# A minibinder at the helical surface of FliS

The target was the flagellar secretion chaperone FliS from Gammaproteobacteria.

Target sequence: MFTEESGFDAYQQVDVEAQAAAASPYQLVLMLIEGFLDTLTRAEGHMEAKRFKEKGEAIARCLDIIGGLNSALDMERGGEMAEQMNRLYDFCSLRLFEASTGNDATKLAEVREVMTNIQEGWKNFGVAHGNN

Starting binder: FLYVLRLLQNITLAESPDEAYRLVERAMEFIREERRSTENPRERELFDEIYRALSRARDNYEEERRR

This is the structural model for those sequences.
């Protein structure tokens, strides 16, 4: 039962960190994207409810997660795929900023679509390369 | 790019329209300088997009300050 959001957030944060300690880099990226999408859902809810301070905090967390995903890209070894991912992360970062400053939920929807597509692509890459 | 991301985060976390407006102006100045110093067309396009988003944010916060 979700009686307090802080309790739920702490549980998810701990779970992600524990899985990262046992997981491959591939699984770490998938867990970060999942955490991003959960946080994005919170930002959407806060924006709908006009809780603008909480919305800004959730979007700042989304930006933190994207920064981590972007920093994890291996531009030297990742080639064109890493460059494409970098451009998508830059796009999402800008859209998150625009959504927050303009209180525009349609921009959050755009970000969700992009990140969901990245998640799907990453899952397919893992299957093709034996990270089942 | 991480520094630019941090500038955007600080704006989203601002506690008042006055603080947000000031942070946006500081970010716009930084983006203008970064754009001037790069010859990479992709980077120039990205900075132009960021600058336009900052300009719109500045207008939004200016309106909020007047209330």
């Amino acid at each position: 039962m979700f009686t307090e959001e802080s309790g739920f957030d702490a549980y998810q944060q701990v779970d992600v960190e524990a899985q990262a300690a046992a997981a491959s880099p591939y699984q770490l990226v998938l867990m970060l994207i999942e955490g991003f999408l959960d946080t994005l859902t919170r930002a959407e809810g806060h924006m709908e409810a006009k809780r603008f301070k909480e919305k800004g905090e959730a979007i700042a967390r989304c930006l933190d997660i994207i920064g981590g995903l972007n920093s994890a890209l291996d531009m030297e070894r990742g080639g064109e795929m890493a460059e494409q991912m970098n451009r998508l992360y830059d796009f999402c970062s800008l859209r998150l900023f625009e959504a927050s400053t303009g209180n525009d939920a349609t921009k959050l929807a755009e970000v969700r679509e992009v990140m969901t597509n990245i998640q799907e692509g990453w899952k397919n890459f893992g299957v093709a390369h034996g990270n089942n | 790019f991480l520094y630019v991301l941090r500038l955007l985060q600080n704006i989203t976390l601002a506690e008042s329209p006055d603080e947000a407006y000031r942070l946006v102006e500081r970010a716009m100045e930084f983006i203008r300088e970064e754009r001037r110093s790069t010859e990479n067309p992709r980077e120039r396009e990205l900075f132009d997009e960021i600058y336009r988003a900052l300009s719109r944010a500045r207008d939004n916060y200016e309106e909020e300050r007047r209330r």

All structures and changes in binding described here were computer predictions, not measurements.

## Contacts with target F97 and T101

The first variant carried L8W in binder helix 1, where the leucine had packed against target F97. Its predicted binding was far worse than that of the starting design, which remained the parent. No reliable pose emerged, perhaps because the bulky indole could not fit beside F97.

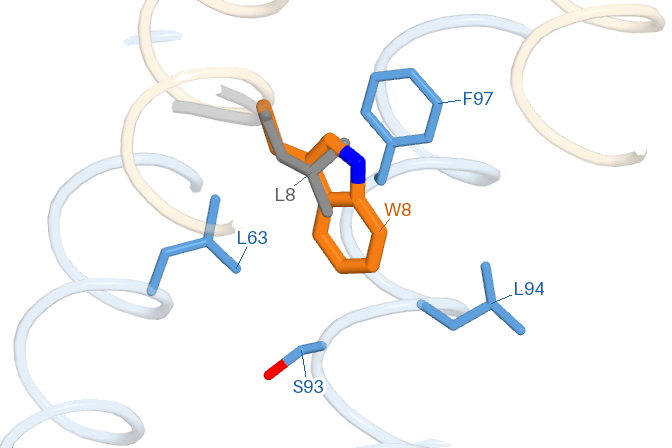
L8W with target L63, S93, L94 and F97, showing the old side chain in gray, the new one in orange and the target's residues in blue. Each close-up shows one of several predicted models, with close polar atoms joined by dashes; the text goes by what most predictions agree on, which may be fewer bonds.

Y61W replaced a helix 3 tyrosine that rested on target T101. This variant performed far worse than the parent in the model. W61 found no stable contact, and helix 1 shifted its contacts: binder T12 left target S100 for G56, and binder L2 reached target G67. The larger ring may have disturbed how the binder sat.

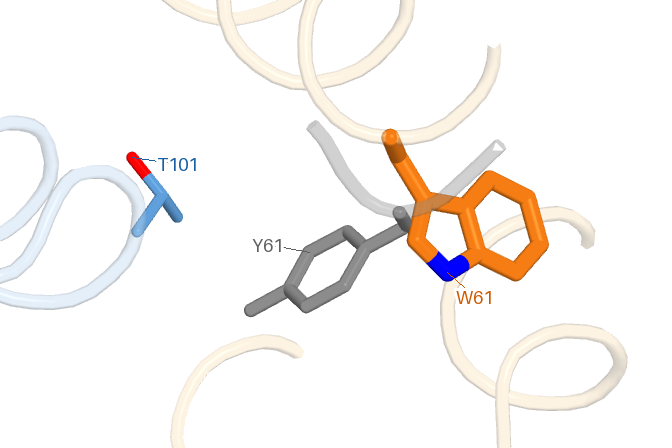
Y61W with target T101.

L8F/R42Y changed the leucine on target F97 together with a helix 3 arginine that lay against the like-charged target R87. Given both changes, the binder was expected to bind better, and it became the parent. F8 packed on target S93, L94 and F97, while Y42 stayed against R87 and hydrogen-bonded to D90. Binder T12 gained target G56 and I59, and binder L5 lost target L63. Broader packing and relief of charge repulsion were both plausible causes, but neither change was tested alone.

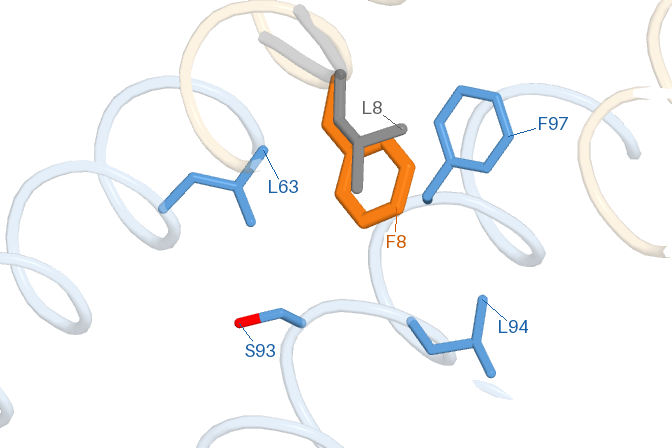
L8F with target L63, S93, L94 and F97.

## The patch at target A60, L63 and D64

Q9N/A53P altered both contacting helices. Binder Q9 had packed on target A60 and L63 and hydrogen-bonded to D64 and the A60 backbone, while binder A53 lay against target F97 and E98. Once the pair was introduced, the predicted interaction weakened sharply. No dependable pose remained. Proline could have distorted helix 3, though this variant could not separate the two effects.

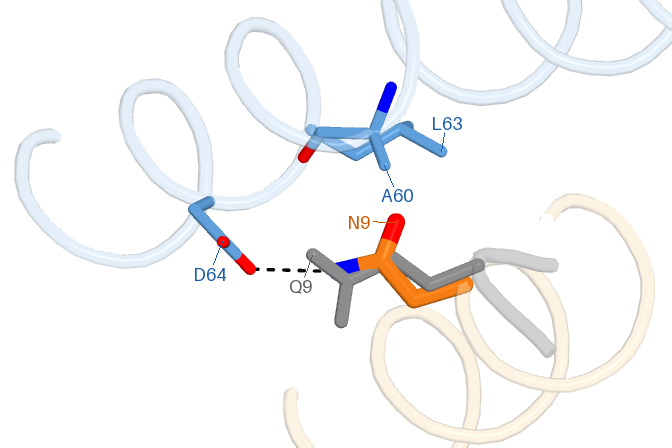
Q9N with target A60, L63 and D64.

Q9L/A53E replaced the same hydrogen-bonding glutamine and the same alanine beside target F97 and E98. The modelled complex suggested much looser binding than the parent's, and the binder could not be placed with confidence. Leucine could not hydrogen-bond to D64, and glutamate would have brought bulk and negative charge near E98. Either might have contributed.

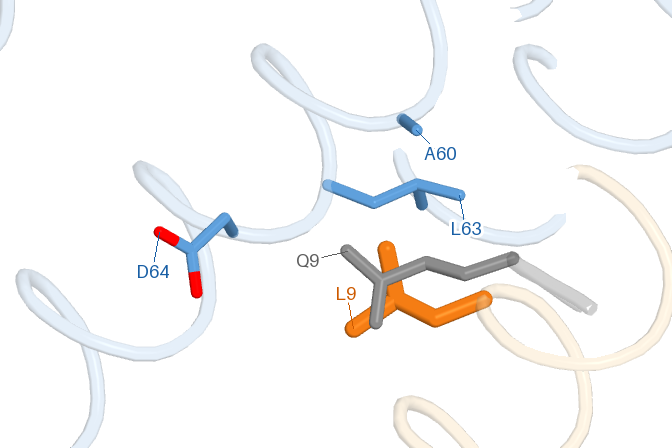
Q9L with target A60, L63 and D64.

Q9N alone shortened the side chain that bridged target A60 and D64. The change disfavored predicted binding. N9 kept the packing and the bond to D64 but lost the bond to the A60 backbone, and binder F8 gained target L63. Asparagine's poor helix propensity may have mattered as much as any contact. The decline was smaller than with Q9N/A53P, suggesting that the proline had added harm.

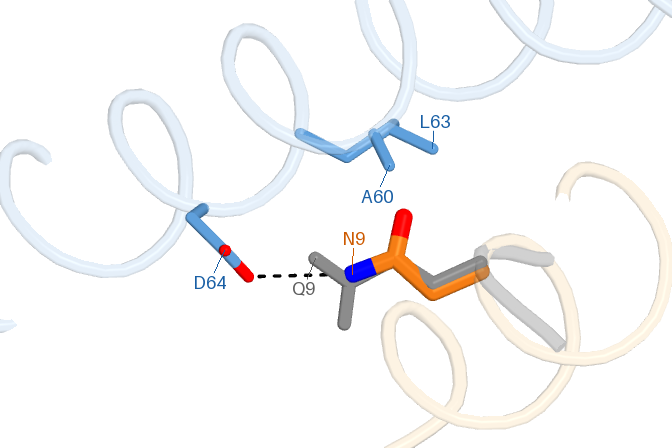
Q9N as a single change, with target A60, L63 and D64.

Q9K put a positive charge in place of the glutamine bonded to target A60 and D64. Computed binding was on par with that of the parent, which was retained. K9 packed on both residues and formed a salt bridge with D64, but lacked the backbone bond and the L63 contact. Either the new interaction offset those losses or they mattered little.

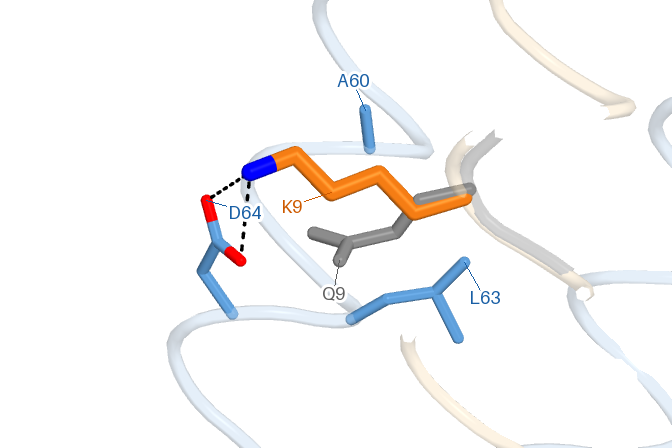
Q9K with target A60, L63 and D64.

## The cluster around target F97

A57G removed a helix 3 methyl group that packed on target F97 and T101. The variant was predicted to perform worse than the parent. G57 only grazed T101 and no longer reached F97. Glycine probably left a gap, and its flexibility may also have loosened the helix.

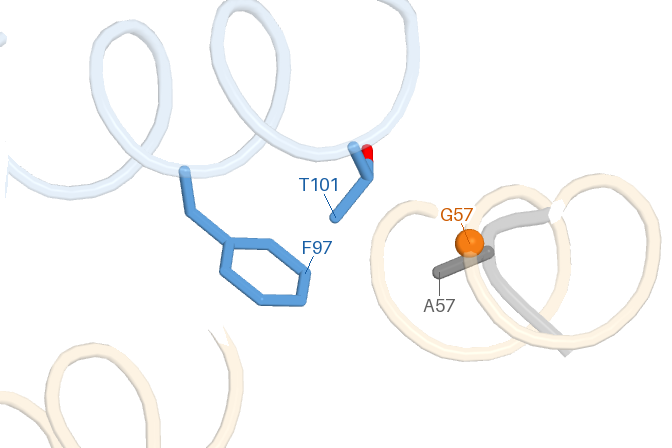
A57G with target F97 and T101.

I11L moved the branch point of a helix 1 side chain that packed on target F97. With this change, the binder was expected to bind far worse. The model gave no trustworthy pose, so contacts could not explain the result. Since the two residues were alike in size and hydrophobicity, shape was the likely issue.

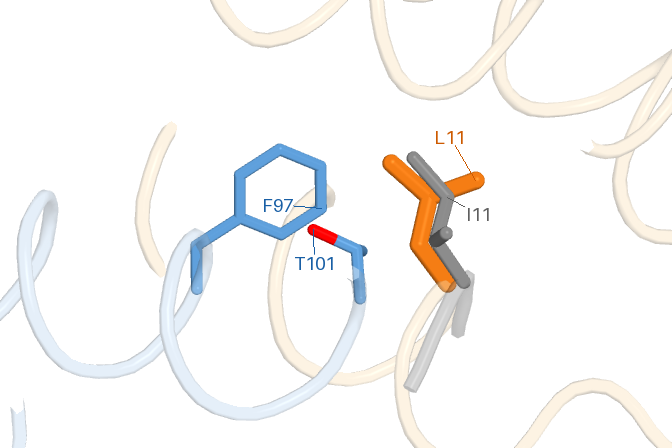
I11L with target F97 and T101.

F8P replaced the ring that covered target S93, L94 and F97. The computed interaction weakened greatly, and no convincing arrangement of the complex was found. Proline removed a broad packing surface and a backbone hydrogen-bond donor within helix 1, and both losses probably counted.

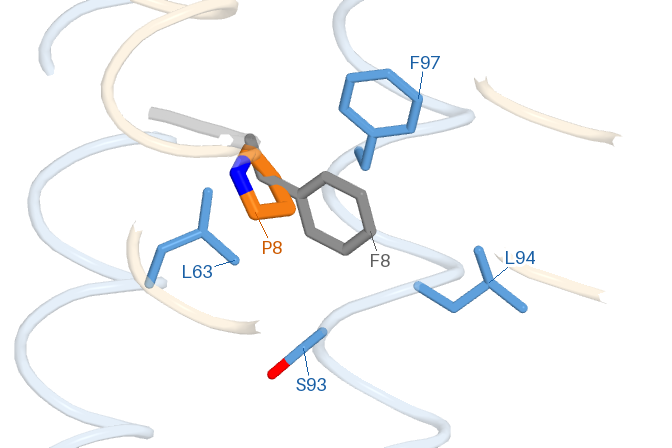
F8P with target L63, S93, L94 and F97.

T12L exchanged a small, polar helix 1 residue that touched target G56 and I59. The model suggested tighter binding, and this variant became the parent. L12 gave up G56, kept I59 and reached F97 and S100. The longer, nonpolar side chain apparently bridged two target helices and buried more hydrophobic surface.

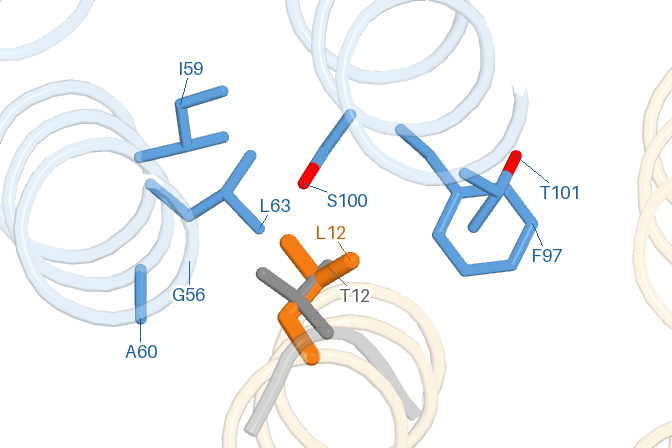
T12L with target G56, I59, A60, L63, F97, S100 and T101.

L12N/N60Q changed that leucine on target I59, F97 and S100, along with a helix 3 asparagine hydrogen-bonded to the target T101 backbone. The pair strongly disfavored binding in the prediction. N12 touched G56 and I59 and hydrogen-bonded to S100 but lost F97, whereas Q60 preserved the backbone bond. The contacts pointed to lost hydrophobic packing at position 12, although neither change was isolated.

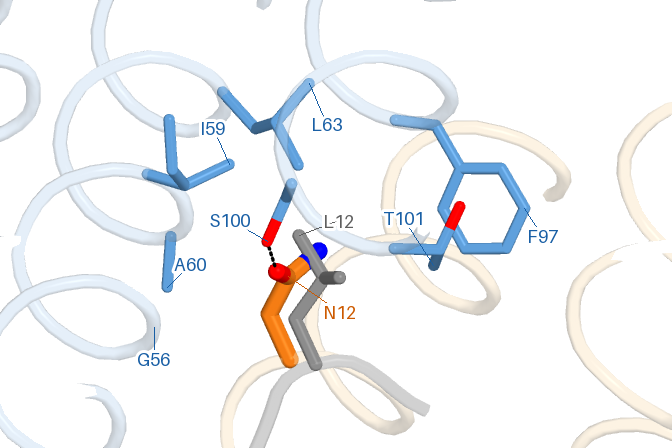
L12N with target G56, I59, A60, L63, F97, S100 and T101.

## Along target L94 to T101

E49R reversed the charge of a helix 3 residue that only brushed target L94. Predicted binding matched that of the parent, and the change was not kept. R49 packed on L94 but formed no salt bridge with the target, which may explain why the charge made so little difference.

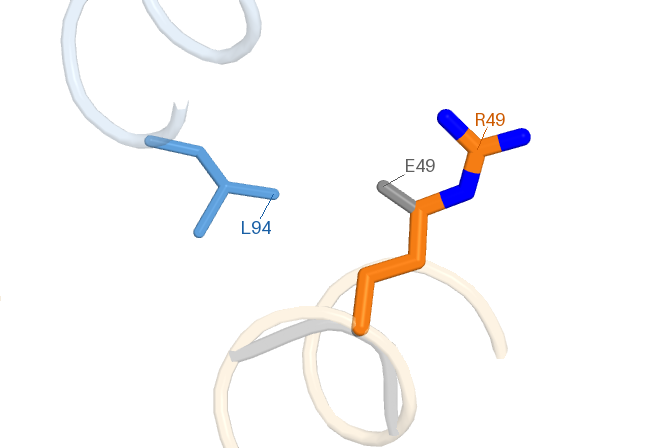
E49R with target L94.

N60T replaced the asparagine bonded to the target T101 backbone. In the model, the variant performed on par with the parent, which stayed in place. T60 lost the bond and scarcely reached T101, suggesting that this peripheral interaction contributed little.

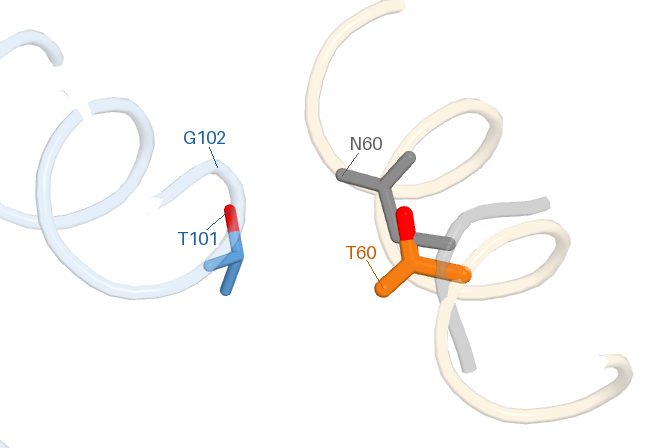
N60T with target T101 and G102.

L12P substituted proline for the leucine spanning target I59, F97 and S100. The resulting binder was expected to bind worse. P12 kept F97 and S100 but lost I59. Binder L13 traded target A60 for G56, and binder N60 lost its bond to T101. Shorter reach and a strained helix 1 were the likely causes.

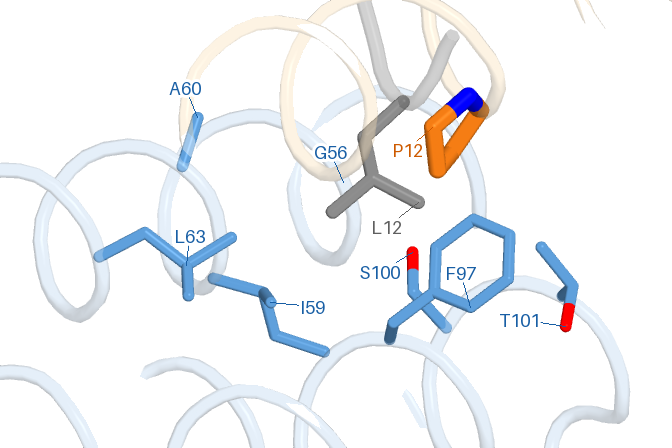
L12P with target G56, I59, A60, L63, F97, S100 and T101.

## The binder's N-terminal end and helix 1

F1M changed the terminal loop residue, whose ring packed on target D90. The predicted interaction strengthened, and the variant became the parent. M1 made only a glancing contact with D90, so new contacts did not explain the gain. A bulky nonpolar ring may simply have been a poor neighbor for the carboxylate.

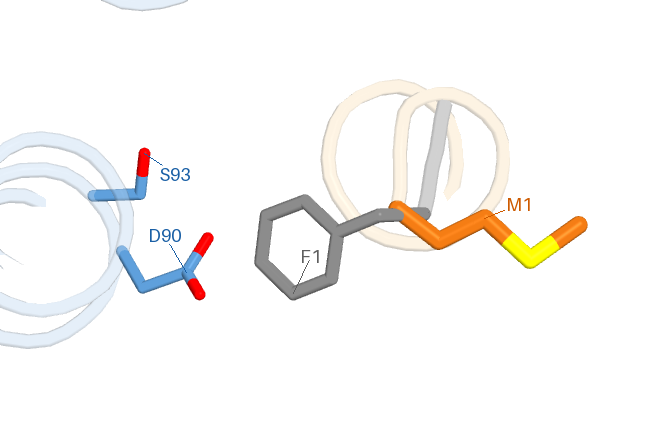
F1M with target D90 and S93.

Q9A trimmed away the glutamine that packed on target A60 and L63 and bonded to D64 and the A60 backbone. The modelled complex suggested no change in binding, and the parent was kept. A9 touched only A60, while binder L2 and L5 gained target G67 and I66, respectively. Those contacts and alanine's helix preference may have compensated. As with Q9K, the backbone bond appeared dispensable, so its loss alone could not explain Q9N.

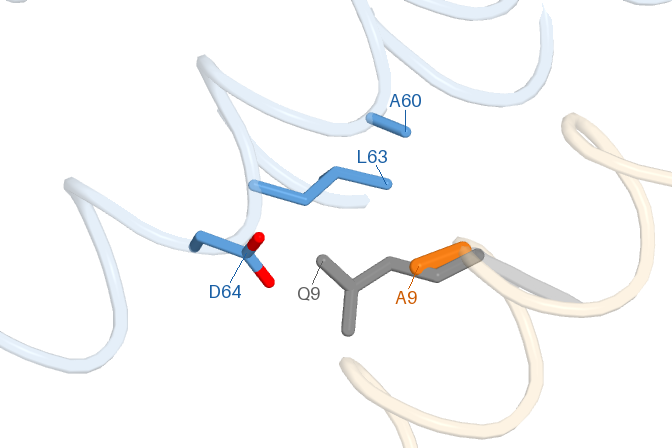
Q9A with target A60, L63 and D64.

L2Q made a polar residue of a helix 1 leucine that just skimmed target G67. Its predicted influence on binding was neutral, and it was not carried forward. Q2 came only lightly against target G67, N70 and S71, consistent with a position at the rim of the interface.

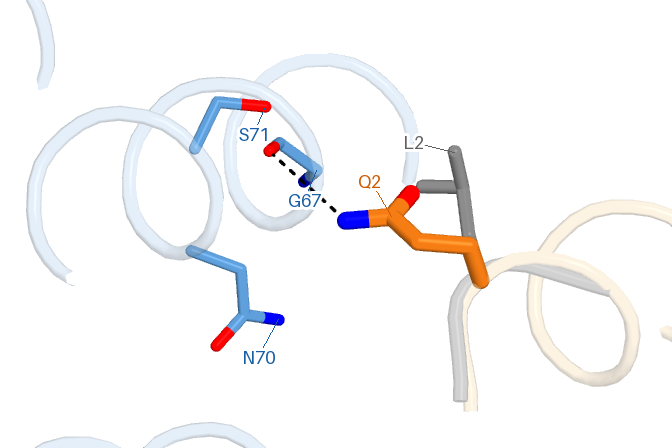
L2Q with target G67, N70 and S71.

## What the FliS surface favored

The best design carried F1M/L8F/T12L/R42Y. It had a confidently modelled interface and was predicted to bind far better than the starting design.

Final binder: MLYVLRLFQNILLAESPDEAYRLVERAMEFIREERRSTENPYERELFDEIYRALSRARDNYEEERRR

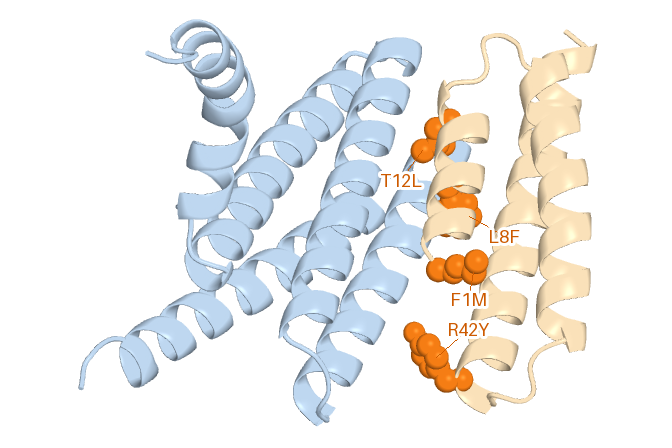
The final complex, with the target in pale blue, the binder in pale orange and the side chains that differ from the start as orange spheres.

The predictions favored close, nonpolar packing around target F97, supplied by binder F8, I11, L12, A53, L54 and A57. Shape mattered as well as hydrophobicity: position 8 accepted phenylalanine but not tryptophan, position 11 preferred isoleucine to leucine, and position 57 preferred alanine to glycine. Position 12 did best with a leucine reaching from target I59 to F97.

Toward the edges, the predictions favored tyrosine over tryptophan at 61 and methionine over phenylalanine at 1. Tyrosine at 42 suited target R87 and D90, though its benefit was seen only together with F8. Position 9 accepted glutamine, lysine or alanine but fared worse with asparagine, and positions 2, 49 and 60 each tolerated a substitution.

The predictions argued against proline in the contacting helices and against overfilling or hollowing out the F97 cluster. More tentatively, since the evidence came from paired changes, they also disfavored a polar residue at 12 and an acidic one at 53, beside target E98.